Interviewer: The target is a DUF5071 domain-containing protein from Pseudomonadota: MCSDLAALLPRDKFDTERAEAIVALGFPAVEPIVPALLEWMQDMNWPVAQVLQPFLAGIGTPLYPHLRRILQADDDV

The starting design is an 89-residue minibinder: SLRAAKLRRKQTKVRAAMLILAQAALADPNPEAAGEQMADLIIKAIEKYKDHPKMLQSIRDTWEEVKAIGEKAGRPELAGFVDRELAAN

Predicted starting complex, target first:
């Protein structure tokens, strides 16, 4: 119904404008892109990560399946 | 190498998930239940990688960061659930 959610993803680690727009849109509206948002958390010092971290942490119970998937992924190591 | 790069990406993703778990537990209105759920997920990750020393070391290093986060927030009890399980096994 609205814009493609993927178009809201930050373009680089400094794109806090898009990160703030994601936070403003909120959960559950952004749930389809939560896995991609979690990838931005790879360095907590990045400006985008600092914007997204309290938003993601505040989602609560619906966040845990996404975190479980990362922790239990069957990727080769 | 490609294998080393895959390992580093996995370590980074697991570390990020653990740190977000810690922040989620601190933000939760039911902190005891949130801490128990965090501990369960971390303990299962440790069991998954029990035969992978480099992943285990990365998880243990990140756990020390999680403990520091809890202590700075005045919530040292978040660390206790995992430390007891790690010491037991």
């Amino acid at each position: 119904m609205c814009s493609d959610l993927a178009a809201l993803l930050p373009r680089d680690k400094f794109d806090t404008e898009r990160a703030e727009a994601i936070v403003a849109l909120g959960f559950p509206a952004v749930e389809p892109i939560v896995p991609a948002l979690l990838e931005w958390m790879q360095d907590m010092n990045w400006p985008v990560a600092q914007v997204l971290q309290p938003f993601l942490a505040g989602i609560g119970t619906p966040l845990y399946p996404h975190l479980r998937r990362i922790l239990q992924a069957d990727d080769d190591v | 190498s490609l294998r080393a790069a895959k390992l580093r990406r996995k370590q980074t993703k697991v570390r990020a998930a653990m740190l977000i778990l810690a922040q989620a537990a601190l933000a939760d209105p039911n902190p005891e239940a949130a801490g128990e759920q965090m501990a369960d997920l971390i303990i299962k990750a440790i069991e998954k990688y029990k035969d992978h020393p480099k992943m285990l070391q990365s998880i243990r290093d990140t756990w020390e960061e999680v403990k520091a986060i809890g202590e700075k927030a005045g919530r040292p009890e978040l660390a206790g659930f995992v430390d007891r399980e790690l010491a037991a096994n």

Where do they meet?

Designer: The binder's first helix lies along a hydrophobic patch formed by target Met41, Leu67, Ile70 and Leu71, while its second helix reaches target Tyr64 and Arg68. At the edges, binder lysines pair with target Glu39, Asp74 and Asp75. Every structure here is modelled, and every outcome is a prediction from the modelled interface, not a measurement.

Interviewer: Each trial is compared with the working design, the best so far. Is the effect of Leu19→Arg on affinity positive, negative, or null?

Designer: Null, by prediction. On the first helix, Leu19 only grazes target Met44. Arginine adds a hydrogen bond to the backbone of target Gln42, which may be worth little where water competes for it. The starting design stays.

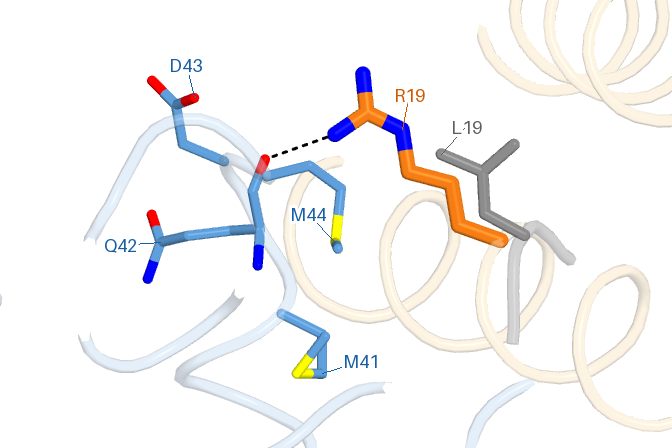
Leu19→Arg near target Gln42 and Met44, with the old side chain gray, the new one orange and target residues blue. Throughout, dashed lines are the polar contacts of just the one model drawn; the discussion ignores those that don't recur across predictions.

Interviewer: Tell me plainly whether Lys10→Arg/His52→Lys helps or harms binding.

Designer: Neither, really, in the model. Arg10, on the first helix, keeps the salt bridge to target Asp75 and moves its hydrogen bond from the target backbone at Ala73 to Ile70. Loop position 52 gives up a faint touch on target Val77, and binder Lys48 loses its bridge to target Asp74. Neither substitution is kept.

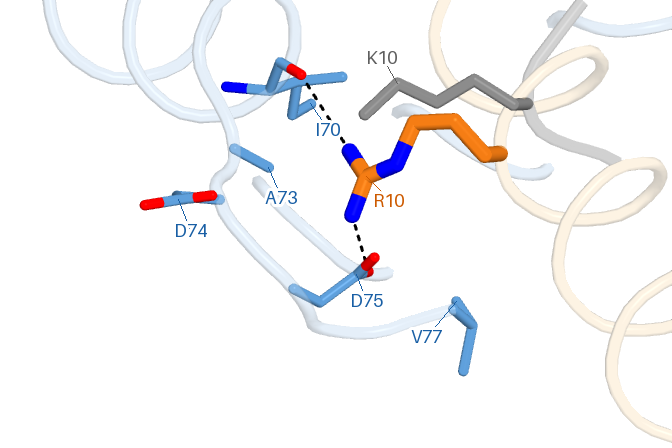
Lys10→Arg beside target Ile70, Ala73 and Asp75.

Interviewer: Tighter or looser binding after Leu19→Gly/Gln37→Val?

Designer: Predicted looser. Gly19 makes no lasting contact, while Val37, on the second helix, still meets target Tyr64. Binder Lys48 loses its hydrogen bond to the backbone of target Gln72. Glycine and valine both suit helices less well than the residues they replace, so either could be responsible.

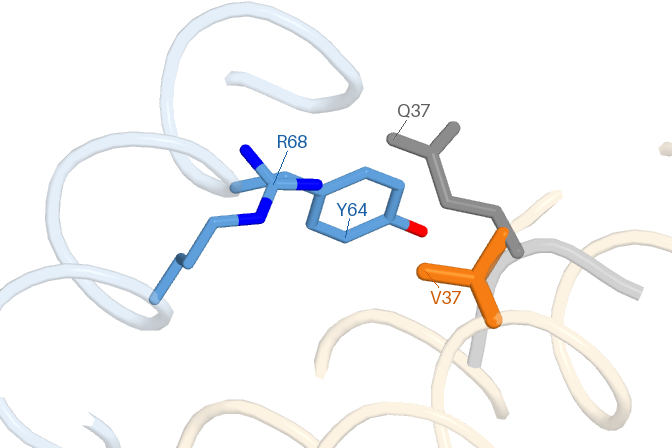
Gln37→Val with target Tyr64 and Arg68.

Interviewer: Could Ile20→Leu weaken the interaction?

Designer: Unlikely; it is predicted to strengthen it. This first-helix position keeps its contacts with target Met41 and Leu67 and leaves polar Gln53. Binder Lys13 now reaches target Gln42, binder Ala24 meets target Gly60, and binder Leu21 gains a backbone hydrogen bond with target Tyr64. Leucine branches farther from the backbone, which may let the helix settle more snugly. Leu20 joins the working design.

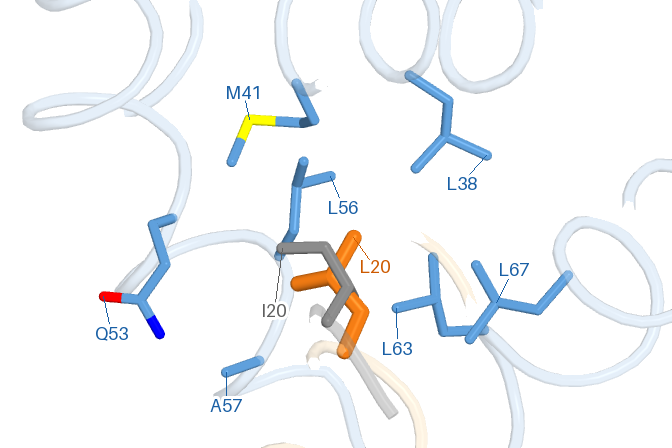
Ile20→Leu among target Met41, Gln53 and Leu67.

Interviewer: Were the binder to carry Leu41→Glu, how would it fare against the working design?

Designer: Likely on par, the model says. On the second helix, Leu41 rests against target Tyr64 and Arg68. Glutamate leaves the tyrosine and forms a salt bridge with the arginine, while binder Leu21 picks up target Leu71. The charge pair may merely repay the lost hydrophobic contact, and the working design is unchanged.

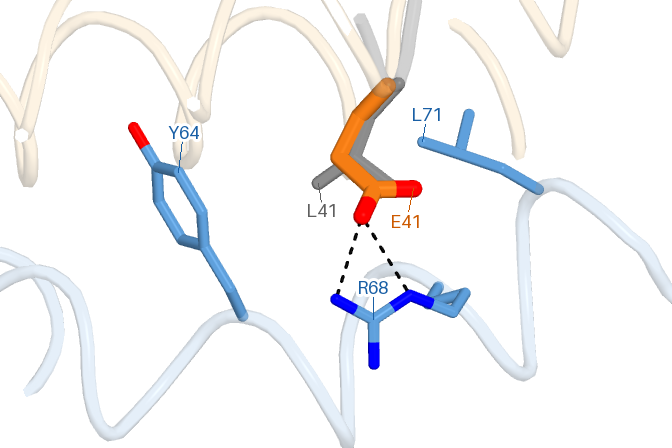
Leu41→Glu with target Tyr64, Arg68 and Leu71.

Interviewer: State how Ala34→Leu alters the interaction.

Designer: The predicted interaction is greatly diminished. Ala34, on the second helix, just brushes target Thr61 and Tyr64, and leucine holds neither. Despite a few new contacts elsewhere, binder Val14 and Ala24 leave target Leu71 and Gly60, and binder Leu21 loses its hydrogen bond. The extra bulk plausibly shifts how the helices sit.

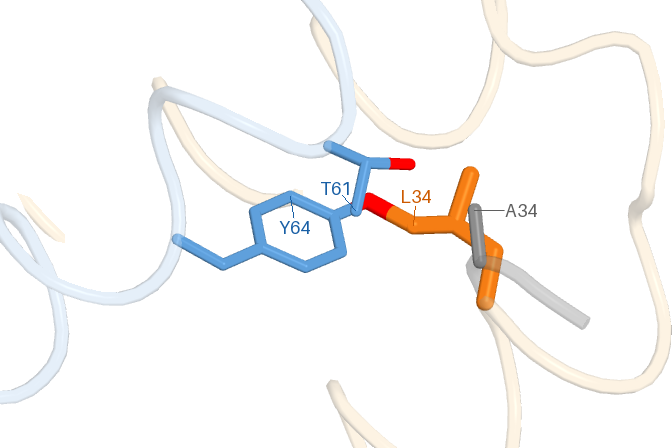
Ala34→Leu near target Thr61 and Tyr64.

Interviewer: Is the effect of Lys10→Arg alone positive, negative, or null?

Designer: The computed effect is null. Arginine stays against target Val77 and trades the hydrogen bond to the backbone of target Ala73 for a salt bridge with Asp75. That looks like an even exchange, and the working design keeps lysine.

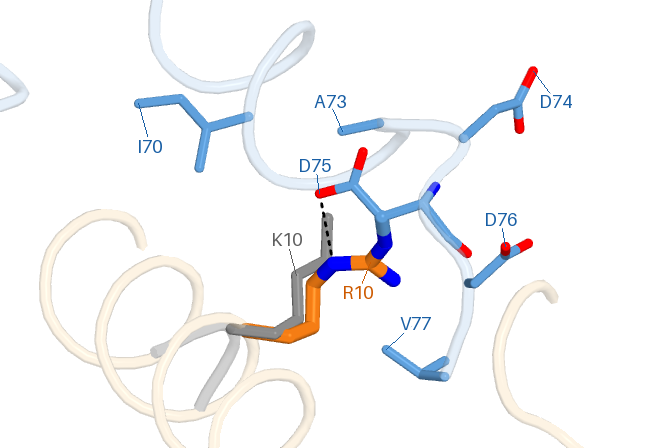
Lys10→Arg with target Ala73, Asp75 and Val77.

Interviewer: Does Leu20→Trp/Met38→Leu help or harm?

Designer: It harms predicted binding badly. Tryptophan keeps target Leu67 and reaches target Leu38, Leu56 and Leu63, but leaves Met41. On the second helix, binder position 38 loses target Tyr64. Binder Lys13's bridge to target Glu39 and binder Leu21's hydrogen bond also go. The large ring may wedge the helix out of place, though losing methionine could matter too.

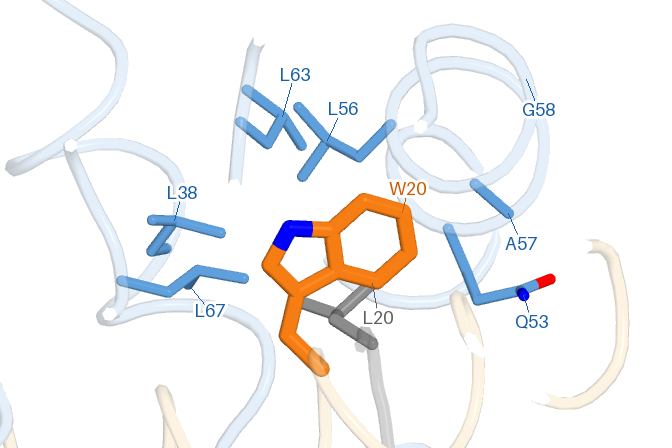
Leu20→Trp among target Leu38, Leu56, Leu63 and Leu67.

Interviewer: Tighter or looser after Leu41→Glu/Phe81→Pro?

Designer: Tighter, as modelled. Glu41 again exchanges target Tyr64 for a salt bridge with Arg68. Position 81, on the fourth helix, has no stable target contact before or after. Since Glu41 alone is neutral, proline seems to contribute, by itself or in combination, but the contacts don't show how. Both are carried forward.

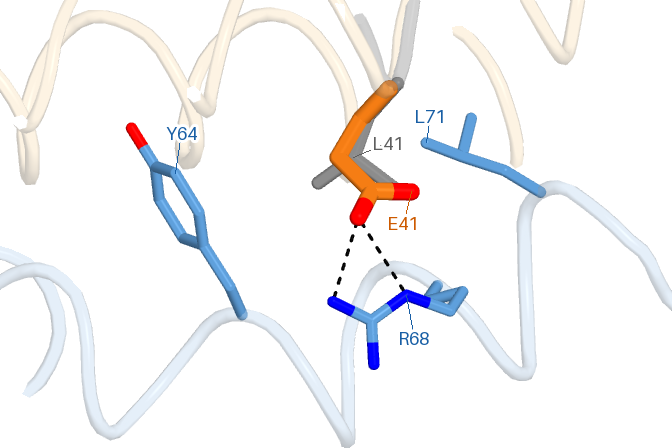
Leu41→Glu beside target Tyr64, Arg68 and Leu71.

Interviewer: Could Lys10→Arg weaken this new working design's hold?

Designer: Unlikely; binding is expected to stay similar. Arginine keeps the bridge to target Asp75 and bonds to the target backbone at Ile70 and Leu71 instead of Ala73. Binder Lys13 and Lys48 lose their bridges to target Glu39 and Asp74, perhaps cancelling any benefit. It is not adopted here.

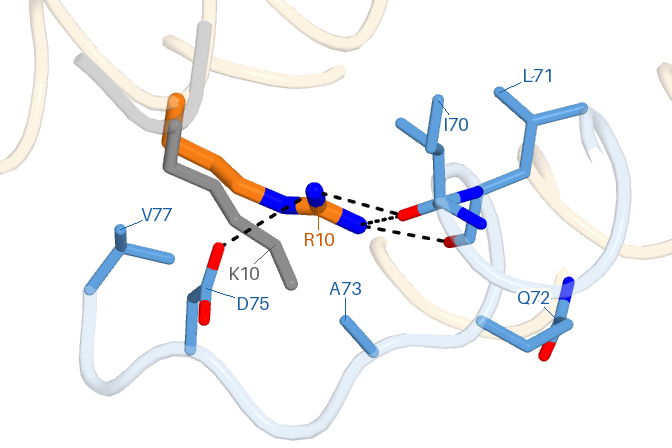
Lys10→Arg with target Ile70, Leu71 and Asp75.

Interviewer: How would the binder fare carrying Lys10→Leu?

Designer: On par, by prediction. Leucine still lies against target Asp75 and Val77, but without the salt bridge or hydrogen bond, and binder Lys48 loses its bond to target Gln72. A positive charge at position 10 therefore seems dispensable. The working design stands.

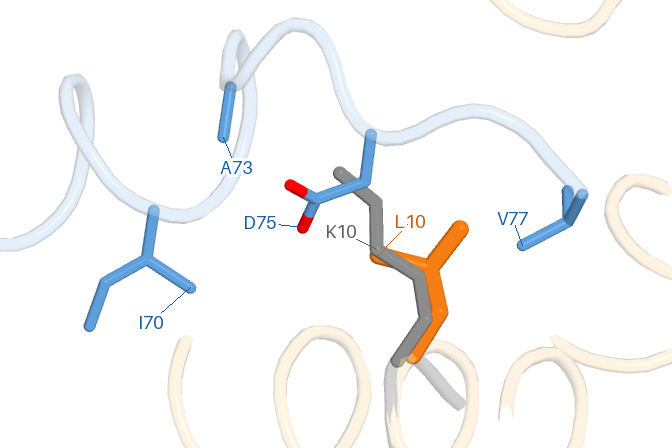
Lys10→Leu near target Ala73, Asp75 and Val77.

Interviewer: State what Glu41→Asp does to the interaction.

Designer: It is sharply diminished in the model. The salt bridge to target Arg68 survives, and binder Asp28 gains a hydrogen bond to target Tyr64. However, binder Val14 and Ala24 part from target Leu71 and Gly60, and binder Leu21's hydrogen bond disappears. Aspartate is one carbon shorter, so reaching the arginine may pull the binder out of position.

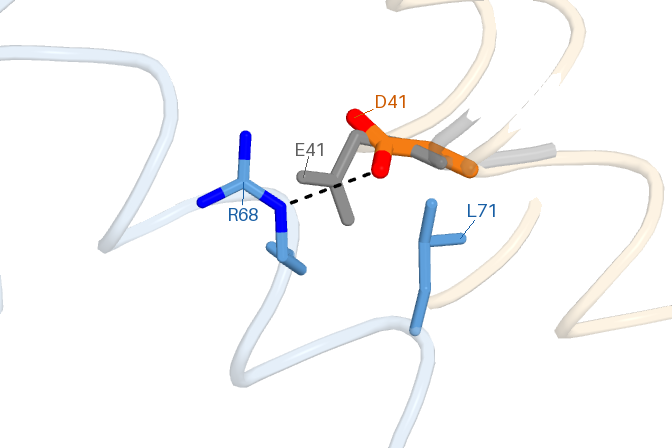
Glu41→Asp with target Arg68 and Leu71.

Interviewer: Is Leu21→Tyr positive, negative, or null for affinity?

Designer: The prediction is negative. Tyrosine keeps target Tyr64 and Leu67 and adds Leu71, but the backbone hydrogen bond is lost. Along the same helix, binder Val14, Leu20 and Ala24 lose target Leu71, Met41 and Gly60 respectively. Other contacts form, suggesting that the ring fits only by displacing the helix.

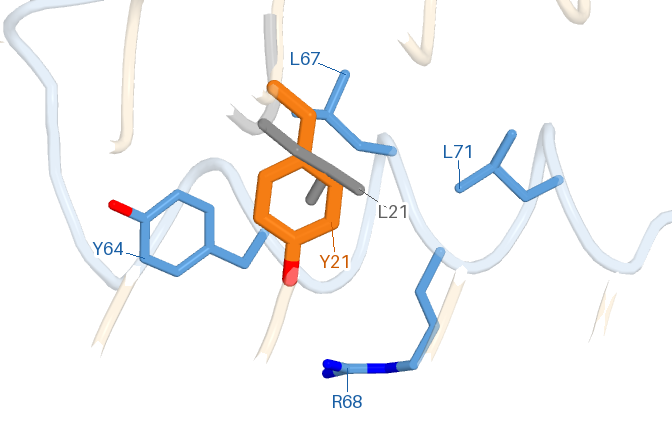
Leu21→Tyr among target Tyr64, Leu67 and Leu71.

Interviewer: Plainly, does Leu21→Gln/Glu41→Lys help or harm?

Designer: It is predicted to do severe harm. Gln21 puts a polar group against target Tyr64 and Leu67 and loses the backbone hydrogen bond. Lys41 touches target Tyr64, Arg68 and Leu71, but replaces a salt bridge with neighbouring positive charges. Binder Gln23 and Asp28 also lose hydrogen bonds to target Gln53 and Thr61. Either substitution could be costly.

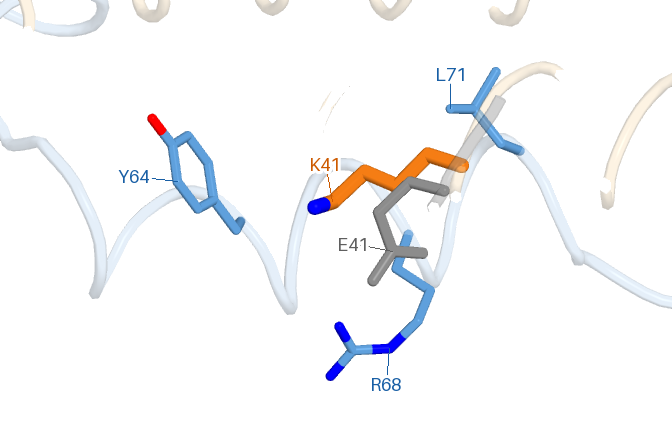
Glu41→Lys with target Tyr64, Arg68 and Leu71.

Interviewer: Tighter or looser with Lys10→Arg/Thr12→Arg?

Designer: Computed to be tighter. Arg10 bonds to the target backbone at Ile70 and Leu71 and keeps the Asp75 bridge. Arg12 only skims target Gln42, which threonine contacts more fully. Binder Lys6 gains a bridge to target Asp76, and binder Lys48 switches its bridge from target Asp74 to Asp75. Arg10 alone is neutral, so Arg12 or the pairing seems to matter, perhaps by adding positive charge near an acidic target. Both enter the working design.

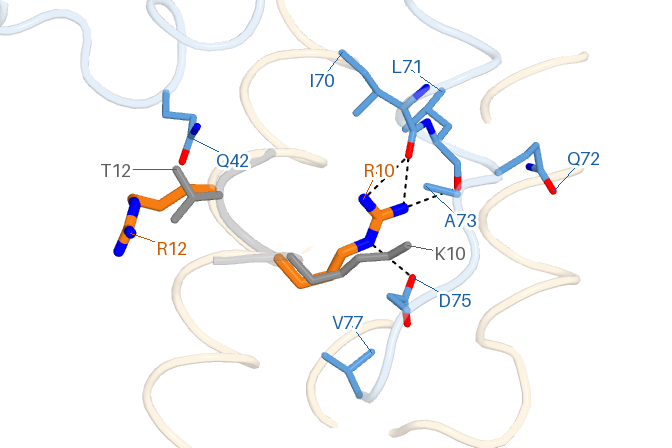
Lys10→Arg/Thr12→Arg with target Gln42, Ile70, Leu71 and Asp75.

Interviewer: Could Arg10→Lys/Gln23→Leu weaken binding?

Designer: Unlikely; predicted binding stays similar. Lysine preserves the bridge to target Asp75 and bonds to the target backbone at Ile70 and Ala73. On the first helix, Leu23 replaces a hydrogen bond to target Gln53 with simple contact. Binder Lys6 loses its bridge while binder Ala17 gains target Leu67, and such changes seem to balance. Neither substitution is retained.

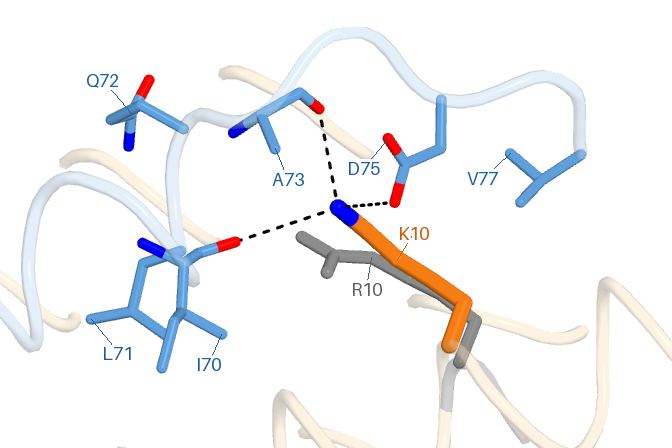
Arg10→Lys beside target Ile70, Ala73 and Asp75.

Interviewer: Were the binder to carry Arg9→Pro/Leu21→Ile, how would it compare?

Designer: It is expected to fare worse. Ile21 keeps leucine's contacts, and position 9 remains at the fringe of target Gln42. The losses cluster near the proline: binder Lys6, Leu7 and Arg10 lose links to target Asp76, Val77 and Leu71 respectively. Proline may distort the first helix, though this trial doesn't isolate it.

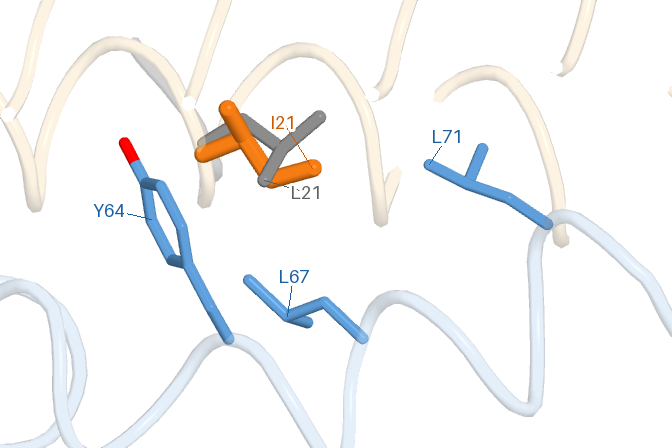
Leu21→Ile with target Tyr64, Leu67 and Leu71.

Interviewer: State how Lys13→Ser/Ala16→His alters the interaction.

Designer: The modelled interaction is diminished. Serine hydrogen-bonds to target Gln42 but gives up the bridge to Glu39. Histidine keeps alanine's contact with target Met41, bonds to its backbone and reaches Met44, while binder Leu20 and Ala24 lose target Met41 and Ala57. Lost charge, crowding or both could explain it.

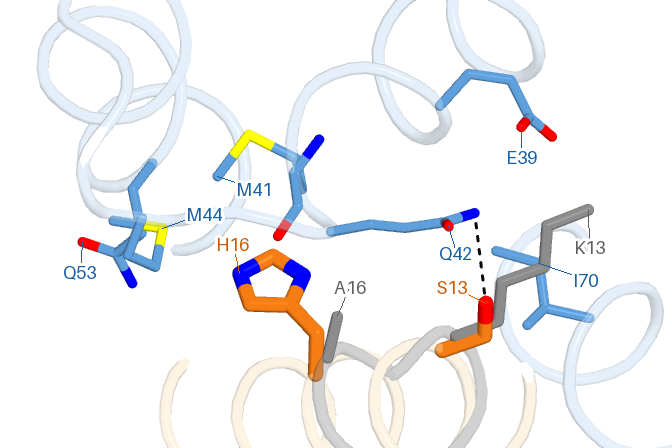
Lys13→Ser/Ala16→His with target Glu39, Met41, Gln42 and Met44.

Interviewer: Which design ranks best overall?

Designer: The one carrying Lys10→Arg/Thr12→Arg/Ile20→Leu/Leu41→Glu/Phe81→Pro, which has a confidently modelled interface and is predicted to bind far better than the start: SLRAAKLRRRQRKVRAAMLLLAQAALADPNPEAAGEQMADEIIKAIEKYKDHPKMLQSIRDTWEEVKAIGEKAGRPELAGPVDRELAAN

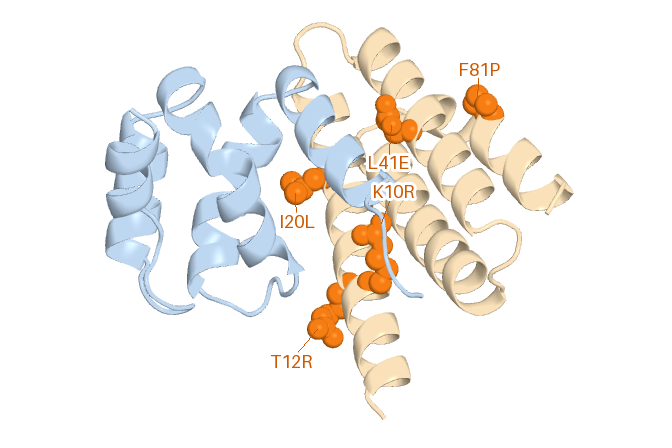
The whole final complex, target pale blue and binder pale orange, with side chains that differ from the start as orange spheres.

Interviewer: What does this target want from a binder?

Designer: The predictions favor a closely seated first helix. Binder Leu20 and Leu21 cover target Met41, Leu63, Tyr64 and Leu67, flanked by binder Val14 and small alanines at 16, 17 and 24. On the second helix, Gln37 and Met38 meet target Tyr64, and Glu41 pairs with target Arg68, though it beats leucine only alongside Pro81.

Around that core, they favor positive side chains facing the acidic edges: binder Lys6 to target Asp76, Lys13 to target Glu39, and Arg10 and Lys48 to target Asp75, with Arg12 nearby. Position 10 is tolerant, accepting lysine, arginine or leucine.

They disfavor bulk at 34, tyrosine at 21 and the shorter acid at 41. Paired trials also cast suspicion on tryptophan at 20, glutamine at 21, lysine at 41, serine at 13 with histidine at 16, and glycine or proline in the first helix. A new local contact seems worth little if it unseats the rest of the helix.